Substitutions in a minibinder against NusB

The target is the bacterial transcription antitermination factor NusB.

Target sequence: MTTDSAVKQTKSPKAKAIAARLSAVQAVYQMHMNEQKAQSAIEEYLSLRAGMDVDGEVFIEPNGALFQNIVEGVGEKHEDLQQTIISLLGTKEGRKKPVEPLLNAILLCGAYELLFNDKTDNPIIINDYIEISKGFYEGREKDMVNAILDNLSKTMA

Starting binder sequence: SKKEKRINLAVHKVKNKDLDLFNVSVVLRLLKYVSDDAKDEFISKLDEKDRKRLKEGLEKYIKEMKKKDPNSEVYAVAKEMLEKLEQ

In silico complex, binder last:
Amino acid sequence: MTTDSAVKQTKSPKAKAIAARLSAVQAVYQMHMNEQKAQSAIEEYLSLRAGMDVDGEVFIEPNGALFQNIVEGVGEKHEDLQQTIISLLGTKEGRKKPVEPLLNAILLCGAYELLFNDKTDNPIIINDYIEISKGFYEGREKDMVNAILDNLSKTMA
Amino acid sequence: SKKEKRINLAVHKVKNKDLDLFNVSVVLRLLKYVSDDAKDEFISKLDEKDRKRLKEGLEKYIKEMKKKDPNSEVYAVAKEMLEKLEQ
């Protein structure tokens, strides 16, 4: 039924942040699938969001600054982030096997924030991306997200 | 700050990984985003054994990447770090 329409006008910074992270994951996935630049994906997302309000559906409004920062940062630093993620997979065989694109988008966004977001504590970042992965996957993917991002965070300490 | 944490990650990679072309590349990519002073701090955190290992890894990386991608930022960082280690 219309479950998300019951969540209206929330002022929760946590809810807005996780919505921004979810939106960033979707934008980064789109950039890969469509071979788009970050700016194009951001513009398309913002246009689509405006249409949602006209359709009368209510959603948790994302933290726009956080969304834009993540998408732009992942776009700018993509290869460096990708190589860091590969190094955390732990084996030469892992280095050669592609990660499923949506899961990779989650890891790219998470790694970006852990390496460059000075405003949010690492445990919050990790928890949010684990929760996002649960929204897309029912299996082991959340454990992989946890393992990779936790390893990165601990190694940085 | 995340800058100090990126240095710590780079140090950890040098101390705990074989410095093949891939792992050298990861170290260099972490160092792309830090200041010249922070690169000196990174070197100061390595003992003599690790500095030698890093120097040898950088020499191999530069030799291989001179042909493949000599205009990349990572290659430039590699040359910069080798020069610092030779001081």

Every structure described here, and every gain, loss or tie in binding, comes from computation rather than measurement.

1. The first variant combines F22N and Y33K, both in the binder's second helix. Phe22 rests against the target's Ile86, Ser87 and Arg95, while Tyr33 lies against its Lys77 and Phe116 and hydrogen-bonds to Asp80. With these substitutions installed, the binder is predicted to be far inferior to the starting design, which remains the baseline. No reliable placement emerges. Removing both aromatic rings probably costs too much buried surface, though their shares cannot be separated.

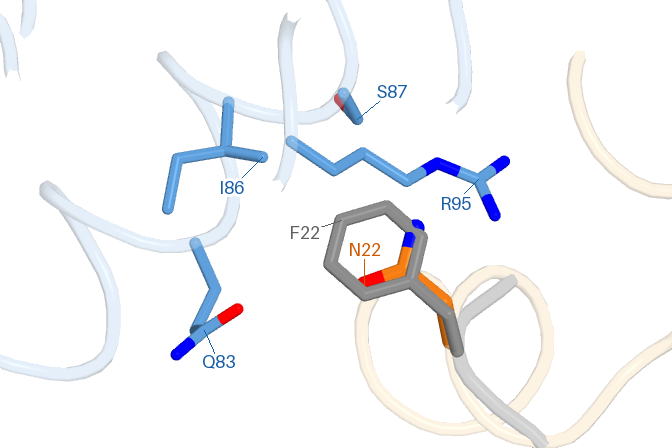
F22N is overlaid on the starting pose near target Gln83, Ile86, Ser87 and Arg95, with the old side chain gray, the new one orange and target residues blue. Here and below, any dashes link polar atoms that lie close in one sampled model; the text counts only contacts that most of the models share.

2. Next come K2A, K5M, N23T and L30R. Binder Lys2, in the first helix, hydrogen-bonds to the target's Asn122 and the backbone of Glu113, Leu114 and Asn117. Lys5 touches target Met156, Asn23 grazes Arg95, and Leu30 grazes Thr84 and Leu115. In this variant, the predicted hold on the target is much weaker, and the baseline stands. The docking becomes uncertain. Alanine cannot make lysine's side-chain hydrogen bonds, and an arginine may sit badly beside target Leu115.

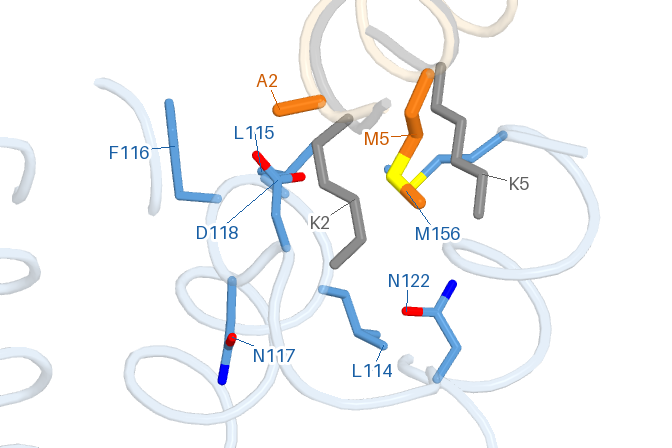
K2A and K5M are overlaid on the baseline pose near target Leu114, Asn117, Asn122 and Met156.

3. K32R and Y33F alter the binder's approach to target Asp80, which takes a salt bridge from Lys32 and a hydrogen bond from Tyr33. The binder carrying them is predicted to underperform the baseline badly, and is set aside. It has no well-defined pose. Both changes look conservative, but phenylalanine lacks the hydroxyl that suits a carboxylate, and arginine presents its charge with a different geometry.

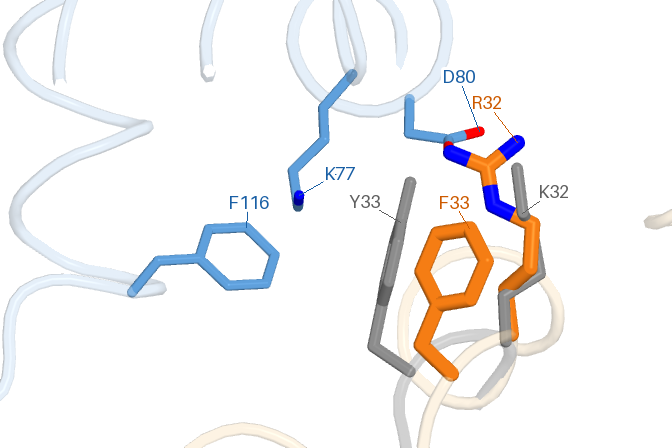
Y33F and K32R are overlaid on the baseline pose beside target Lys77, Asp80 and Phe116.

4. This variant has K2R, L9F, D20T and R29V. Binder Lys2 bonds to the target backbone around Leu114, and Leu9 lies against Thr155 and Met156. The binder's loop residue Asp20 pairs with target Arg95, and its Arg29 with Glu79 and Asp80. With these installed, it is expected to be a far poorer binder, so none is kept. The model cannot place it with confidence. Threonine and valine both remove charges that complement the target, a plausible cause.

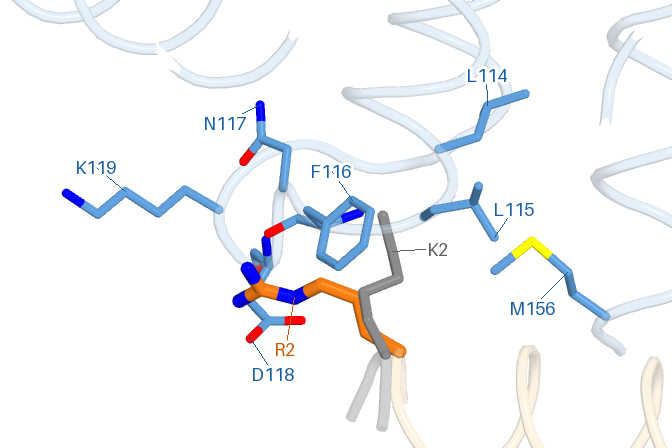
K2R is overlaid on the baseline pose near target Leu114, Asn117, Asp118 and Lys119.

5. H12K replaces a first-helix histidine that touches target Thr155, and F22H replaces the ring against Ile86, Ser87 and Arg95. Here the predicted hold is much stronger, and this variant becomes the baseline. Binder Lys12 hydrogen-bonds to the backbone of Thr155 and Ala157, at the target's C-terminal end. His22 keeps the phenylalanine's contacts and adds hydrogen bonds to the side chain and backbone of target Gln83, though binder Arg29 loses its salt bridge to Glu79. Both substitutions add polar bonds while retaining contact, so either or both could explain the gain.

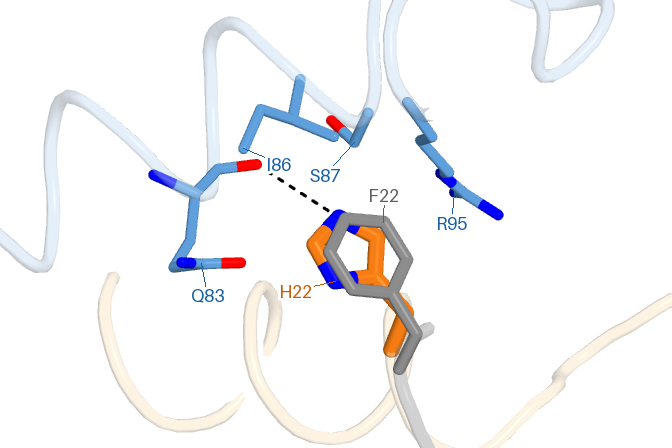
F22H is shown with target Gln83, Ile86, Ser87 and Arg95.

6. The substitutions are now K2R, K5R, R29Q and K32Y. Binder Lys2 and Lys5 meet the target around Leu114 and Met156, while Arg29 and Lys32 form salt bridges with Asp80. This binder is computed to fall far short of the baseline, and is dropped. No convincing complex forms. Target Asp80 is deprived of its positive partners, and arginine may fit poorly where Lys2 sat.

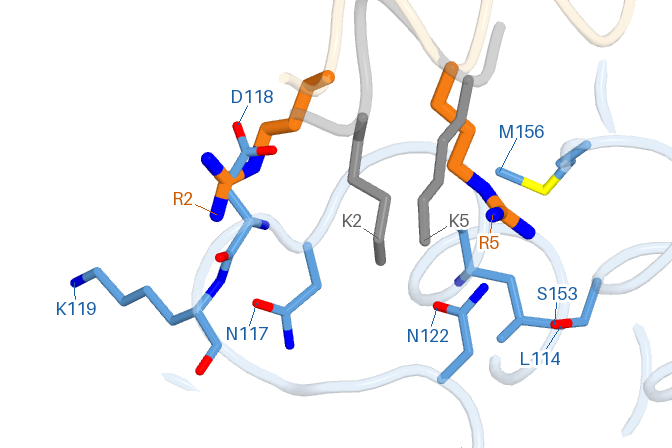
K2R and K5R are overlaid on the baseline pose near target Leu114, Asn117, Asn122 and Met156.

7. K5Q and R6I come with D50S and K63E. Binder Lys5 touches target Met156, and Arg6 touches Phe116 and hydrogen-bonds to the Leu115 backbone. Asp50 and Lys63, in the binder's fourth helix, make no lasting target contact. With these installed, the binder is predicted to be superior, and all four are carried forward. Gln5 stays against Met156, while Ile6 only brushes Leu115 and Phe116. Binder Asn8 and Leu9 gain contact with target Met156 and Leu152, respectively, as Lys2 gives up some of its contacts. The first helix may settle better against the target's last helix, but no single substitution can be credited.

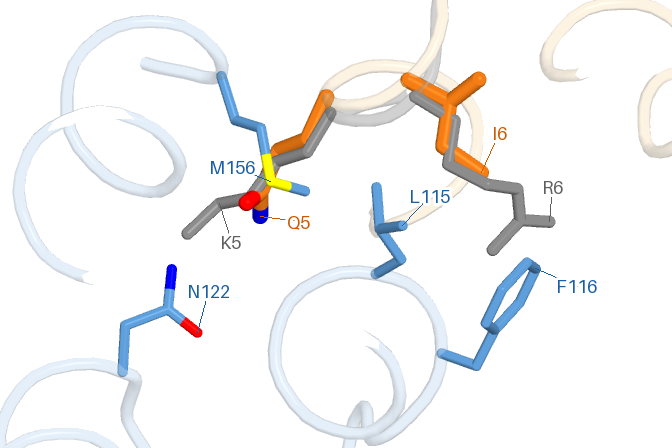
R6I and K5Q are shown with target Leu115, Phe116, Asn122 and Met156.

8. K17F lies in the loop after the binder's first helix, and K60E in its fourth helix. Neither lysine steadily touches the target. The variant's modelled hold is much weaker, leaving the baseline in place. Phe17 skims target Ser87, Glu60 touches nothing on the target, and binder Asn8 gains contact with Ala157. These small changes do not explain the loss.

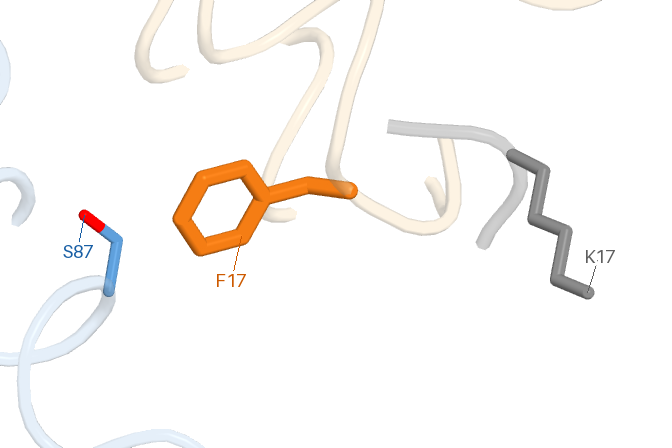
K17F is shown near target Ser87, with the baseline binder overlaid on the variant's pose.

9. K17F is now paired with N16E, at the end of the binder's first helix, where Asn16 likewise has no steady target contact. This binder is predicted to do far worse than the baseline, and is not kept. Neither new side chain engages the target, and binder Asn8 loses contact with Met156. That seems too little to account for the result, although Phe17, common to this variant and the previous one, may be poorly accommodated.

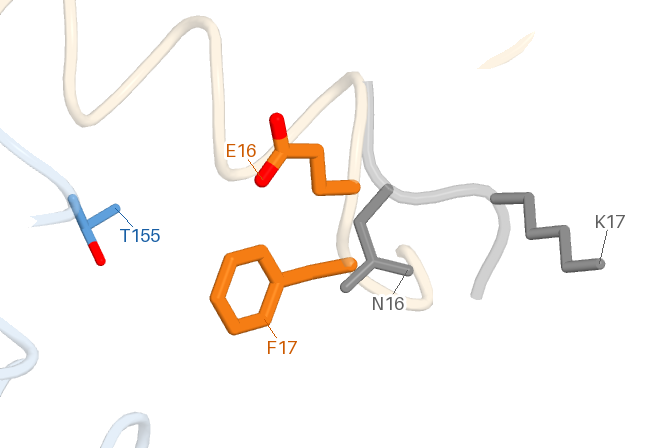
K17F and N16E are shown with target Thr155, the baseline binder overlaid on the variant's pose.

10. A10L and K13M, in the first helix, join N16E and K17F. Of the four original residues, only binder Lys13 engages the target, through a hydrogen bond to Ser87. With the set installed, the binder is expected to be a better one, and it becomes the baseline. Met13 lightly touches target Ser87, Phe17 brushes Ser87 and Leu88, and Leu10 and Glu16 stay clear. Binder Asn23 now hydrogen-bonds to Ser87, and Asn8 reaches Ala157. Adding A10L and K13M thus reverses the previous result, perhaps by giving Phe17 more hydrophobic surroundings.

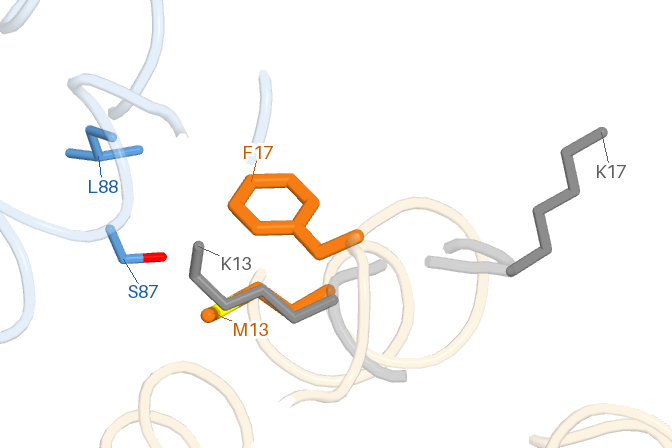
K13M and K17F are shown with target Ser87 and Leu88.

11. This variant carries K2P, L9K, V26R and Y33M. Binder Lys2 bonds to target Leu114 and Asn122, and Leu9 rests on Leu152, Thr155 and Met156. Val26 lies against target Gln83 and Thr84, and Tyr33 bonds to Asp80. The predicted hold is far weaker, and the baseline is retained. The binder's position is unresolved. Charges replace two interfacial hydrophobic residues, and neither proline nor methionine can reproduce the lost hydrogen bonds, so several causes are likely.

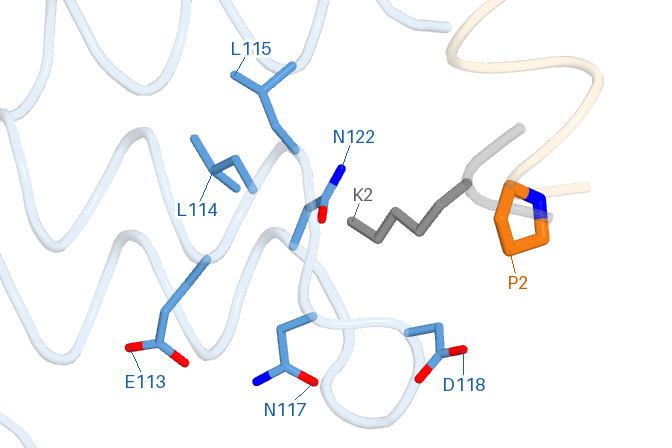
K2P is overlaid on the baseline pose near target Leu114, Asn117, Asp118 and Asn122.

12. Q5K restores the original lysine, and H22I introduces a branched aliphatic side chain. In this baseline, binder Gln5 touches target Met156 and hydrogen-bonds to Asn122, while His22 bonds to Gln83. The binder carrying both is predicted to underperform, and is discarded. Lys5 keeps Met156 but loses Asn122. Ile22 still covers target Ile86, Ser87 and Arg95 but loses Gln83, suggesting that nonpolar contact alone does not replace the histidine's hydrogen bonds.

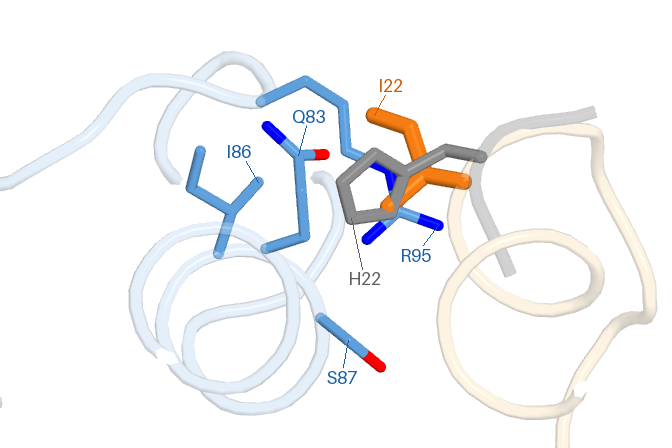
H22I is shown with target Gln83, Ile86, Ser87 and Arg95.

13. K2E comes with V26R, R29F and Y33Q. Binder Lys2 bonds to target Leu114 and Asn122, Val26 touches Gln83 and Thr84, and Arg29 and Tyr33 both engage Asp80. With these installed, the binder is predicted to be greatly inferior, and the baseline stays. It docks differently: Glu2 meets target His32 and Pro101, Arg26 meets Gly135 and Phe136, and Phe29 and Gln33 gather around Tyr29. The move probably reflects lost complementarity to the original site, and the new contacts do not compensate.

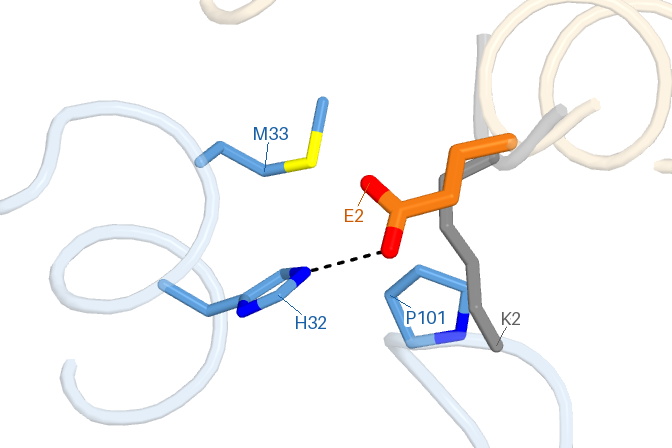
K2E is shown near target His32, Met33 and Pro101, with the baseline binder overlaid on the variant's pose.

14. Here the substitutions are M13I, N23E, L30Q and Y33F. Binder Met13 grazes target Ser87, and Asn23 hydrogen-bonds to it. Leu30 sits lightly against the target's Thr84 and Leu115, and Tyr33 bonds to Asp80. The computed hold is much weaker, and the variant is dropped. No dependable pose is found. As in variant 3, the tyrosine hydroxyl is missing, which strengthens the suspicion that it matters without isolating it.

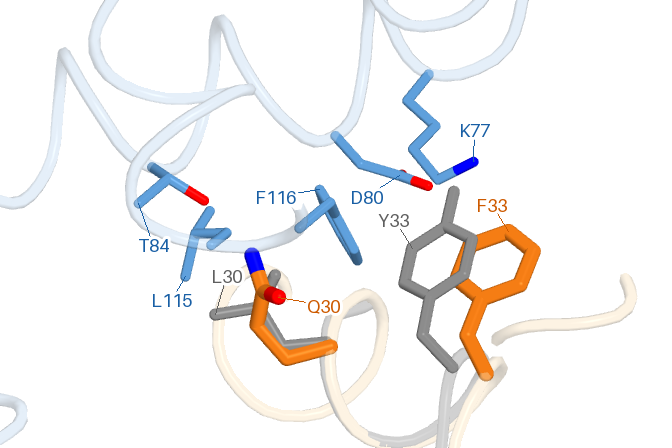
Y33F and L30Q are overlaid on the baseline pose near target Asp80, Thr84, Leu115 and Phe116.

15. M13S shortens the side chain grazing target Ser87, and H22D puts an acid where the histidine meets Gln83, Ile86, Ser87 and Arg95. This binder is predicted to trail the baseline by a wide margin, and is not adopted. Ser13 has no steady target contact. Asp22 forms a salt bridge with target Arg95 but loses the histidine's other partners. The added ion pair appears to be a poor exchange for the ring's broader fit.

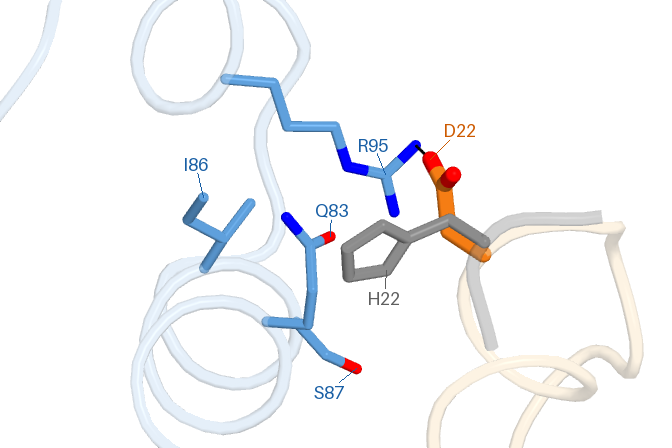
H22D is shown with target Gln83, Ile86, Ser87 and Arg95.

16. Q5K and L9F are combined with K52E and K84R. Binder Gln5 contacts target Asn122 and Met156, and Leu9 contacts Leu152, Thr155 and Met156. The two lysines, in the binder's fourth and fifth helices, have no steady target contact. With these installed, the binder is predicted to be roughly equivalent, so the baseline is unchanged. Phe9 keeps the leucine's partners and also reaches target Thr84 and Leu88. Lys5 bonds to Asn122 and the backbone of Leu114 and Asn117, while Lys2 loses its hydrogen bonds there, so one lysine seems to stand in for the other. Q5K is tolerated in this setting, making H22I the likelier problem in variant 12.

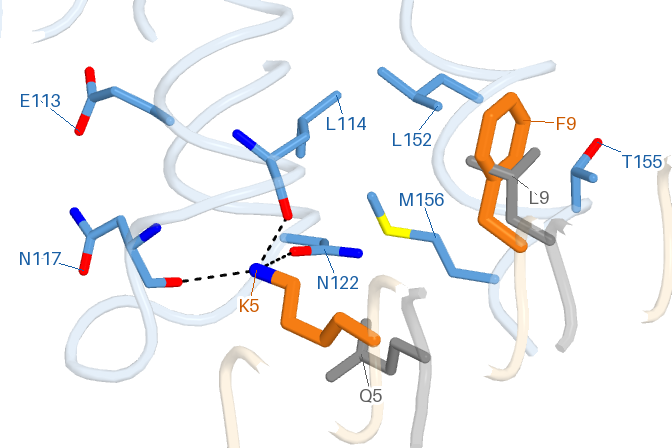
L9F and Q5K are shown with target Leu114, Asn117, Asn122, Leu152, Thr155 and Met156.

17. This variant has I6E, L9A, K12F and H22A. Binder Ile6 brushes target Leu115, Phe116 and Met156, and Leu9 rests on Leu152, Thr155 and Met156. Lys12 bonds to the backbone of target Lys154 and Ala157, and His22 to Gln83. The predicted hold is far weaker, and the baseline is kept. The model finds no trustworthy arrangement. The alanines remove contact surface, phenylalanine cannot make lysine's hydrogen bonds, and glutamate faces a nonpolar patch, so all may contribute.

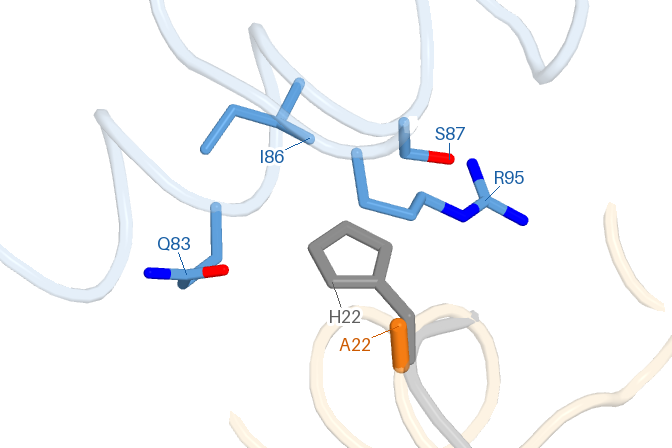
H22A is overlaid on the baseline pose beside target Gln83, Ile86, Ser87 and Arg95.

The best design is variant 10, which carries K5Q, R6I, A10L, H12K, K13M, N16E, K17F, F22H, D50S and K63E. It is predicted to bind far better than the starting design, with a confidently modelled interface.

Final binder sequence: SKKEQIINLLVKMVKEFDLDLHNVSVVLRLLKYVSDDAKDEFISKLDEKSRKRLKEGLEKYIEEMKKKDPNSEVYAVAKEMLEKLEQ

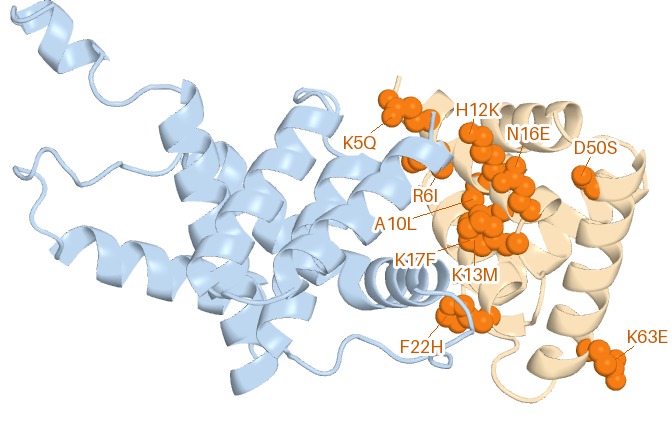
The final complex is shown with the target pale blue, the binder pale orange and the side chains that differ from the start as orange spheres.

The predictions favor a binder that meets NusB with two helices, although grouped substitutions make each position's role an inference. On the first helix, they favor hydrogen-bond donors: Lys2 and Gln5 toward the target's Leu114 backbone and Asn122, and Asn8 and Lys12 toward its C-terminal backbone. Position 9 suits a sizeable hydrophobic residue against target Leu152, Thr155 and Met156, with leucine retained and phenylalanine tolerated.

In the loop and second helix, binder Asp20 complements target Arg95, Asn23 bonds to Ser87, and a compact Val26 fits against Gln83 and Thr84. Position 22 does best with histidine, a ring that both covers target Ile86 and Ser87 and hydrogen-bonds to Gln83. Target Asp80 is best served by the binder's positive Arg29 and Lys32, together with the hydroxyl of Tyr33.

The predictions argue against stripping Asp80 of these partners, replacing Lys2, putting charges at binder positions 9 or 26, or placing a small or acidic residue at 22. They favor Phe17 only in the company of Leu10 and Met13, so a peripheral substitution is best judged together with its neighbors.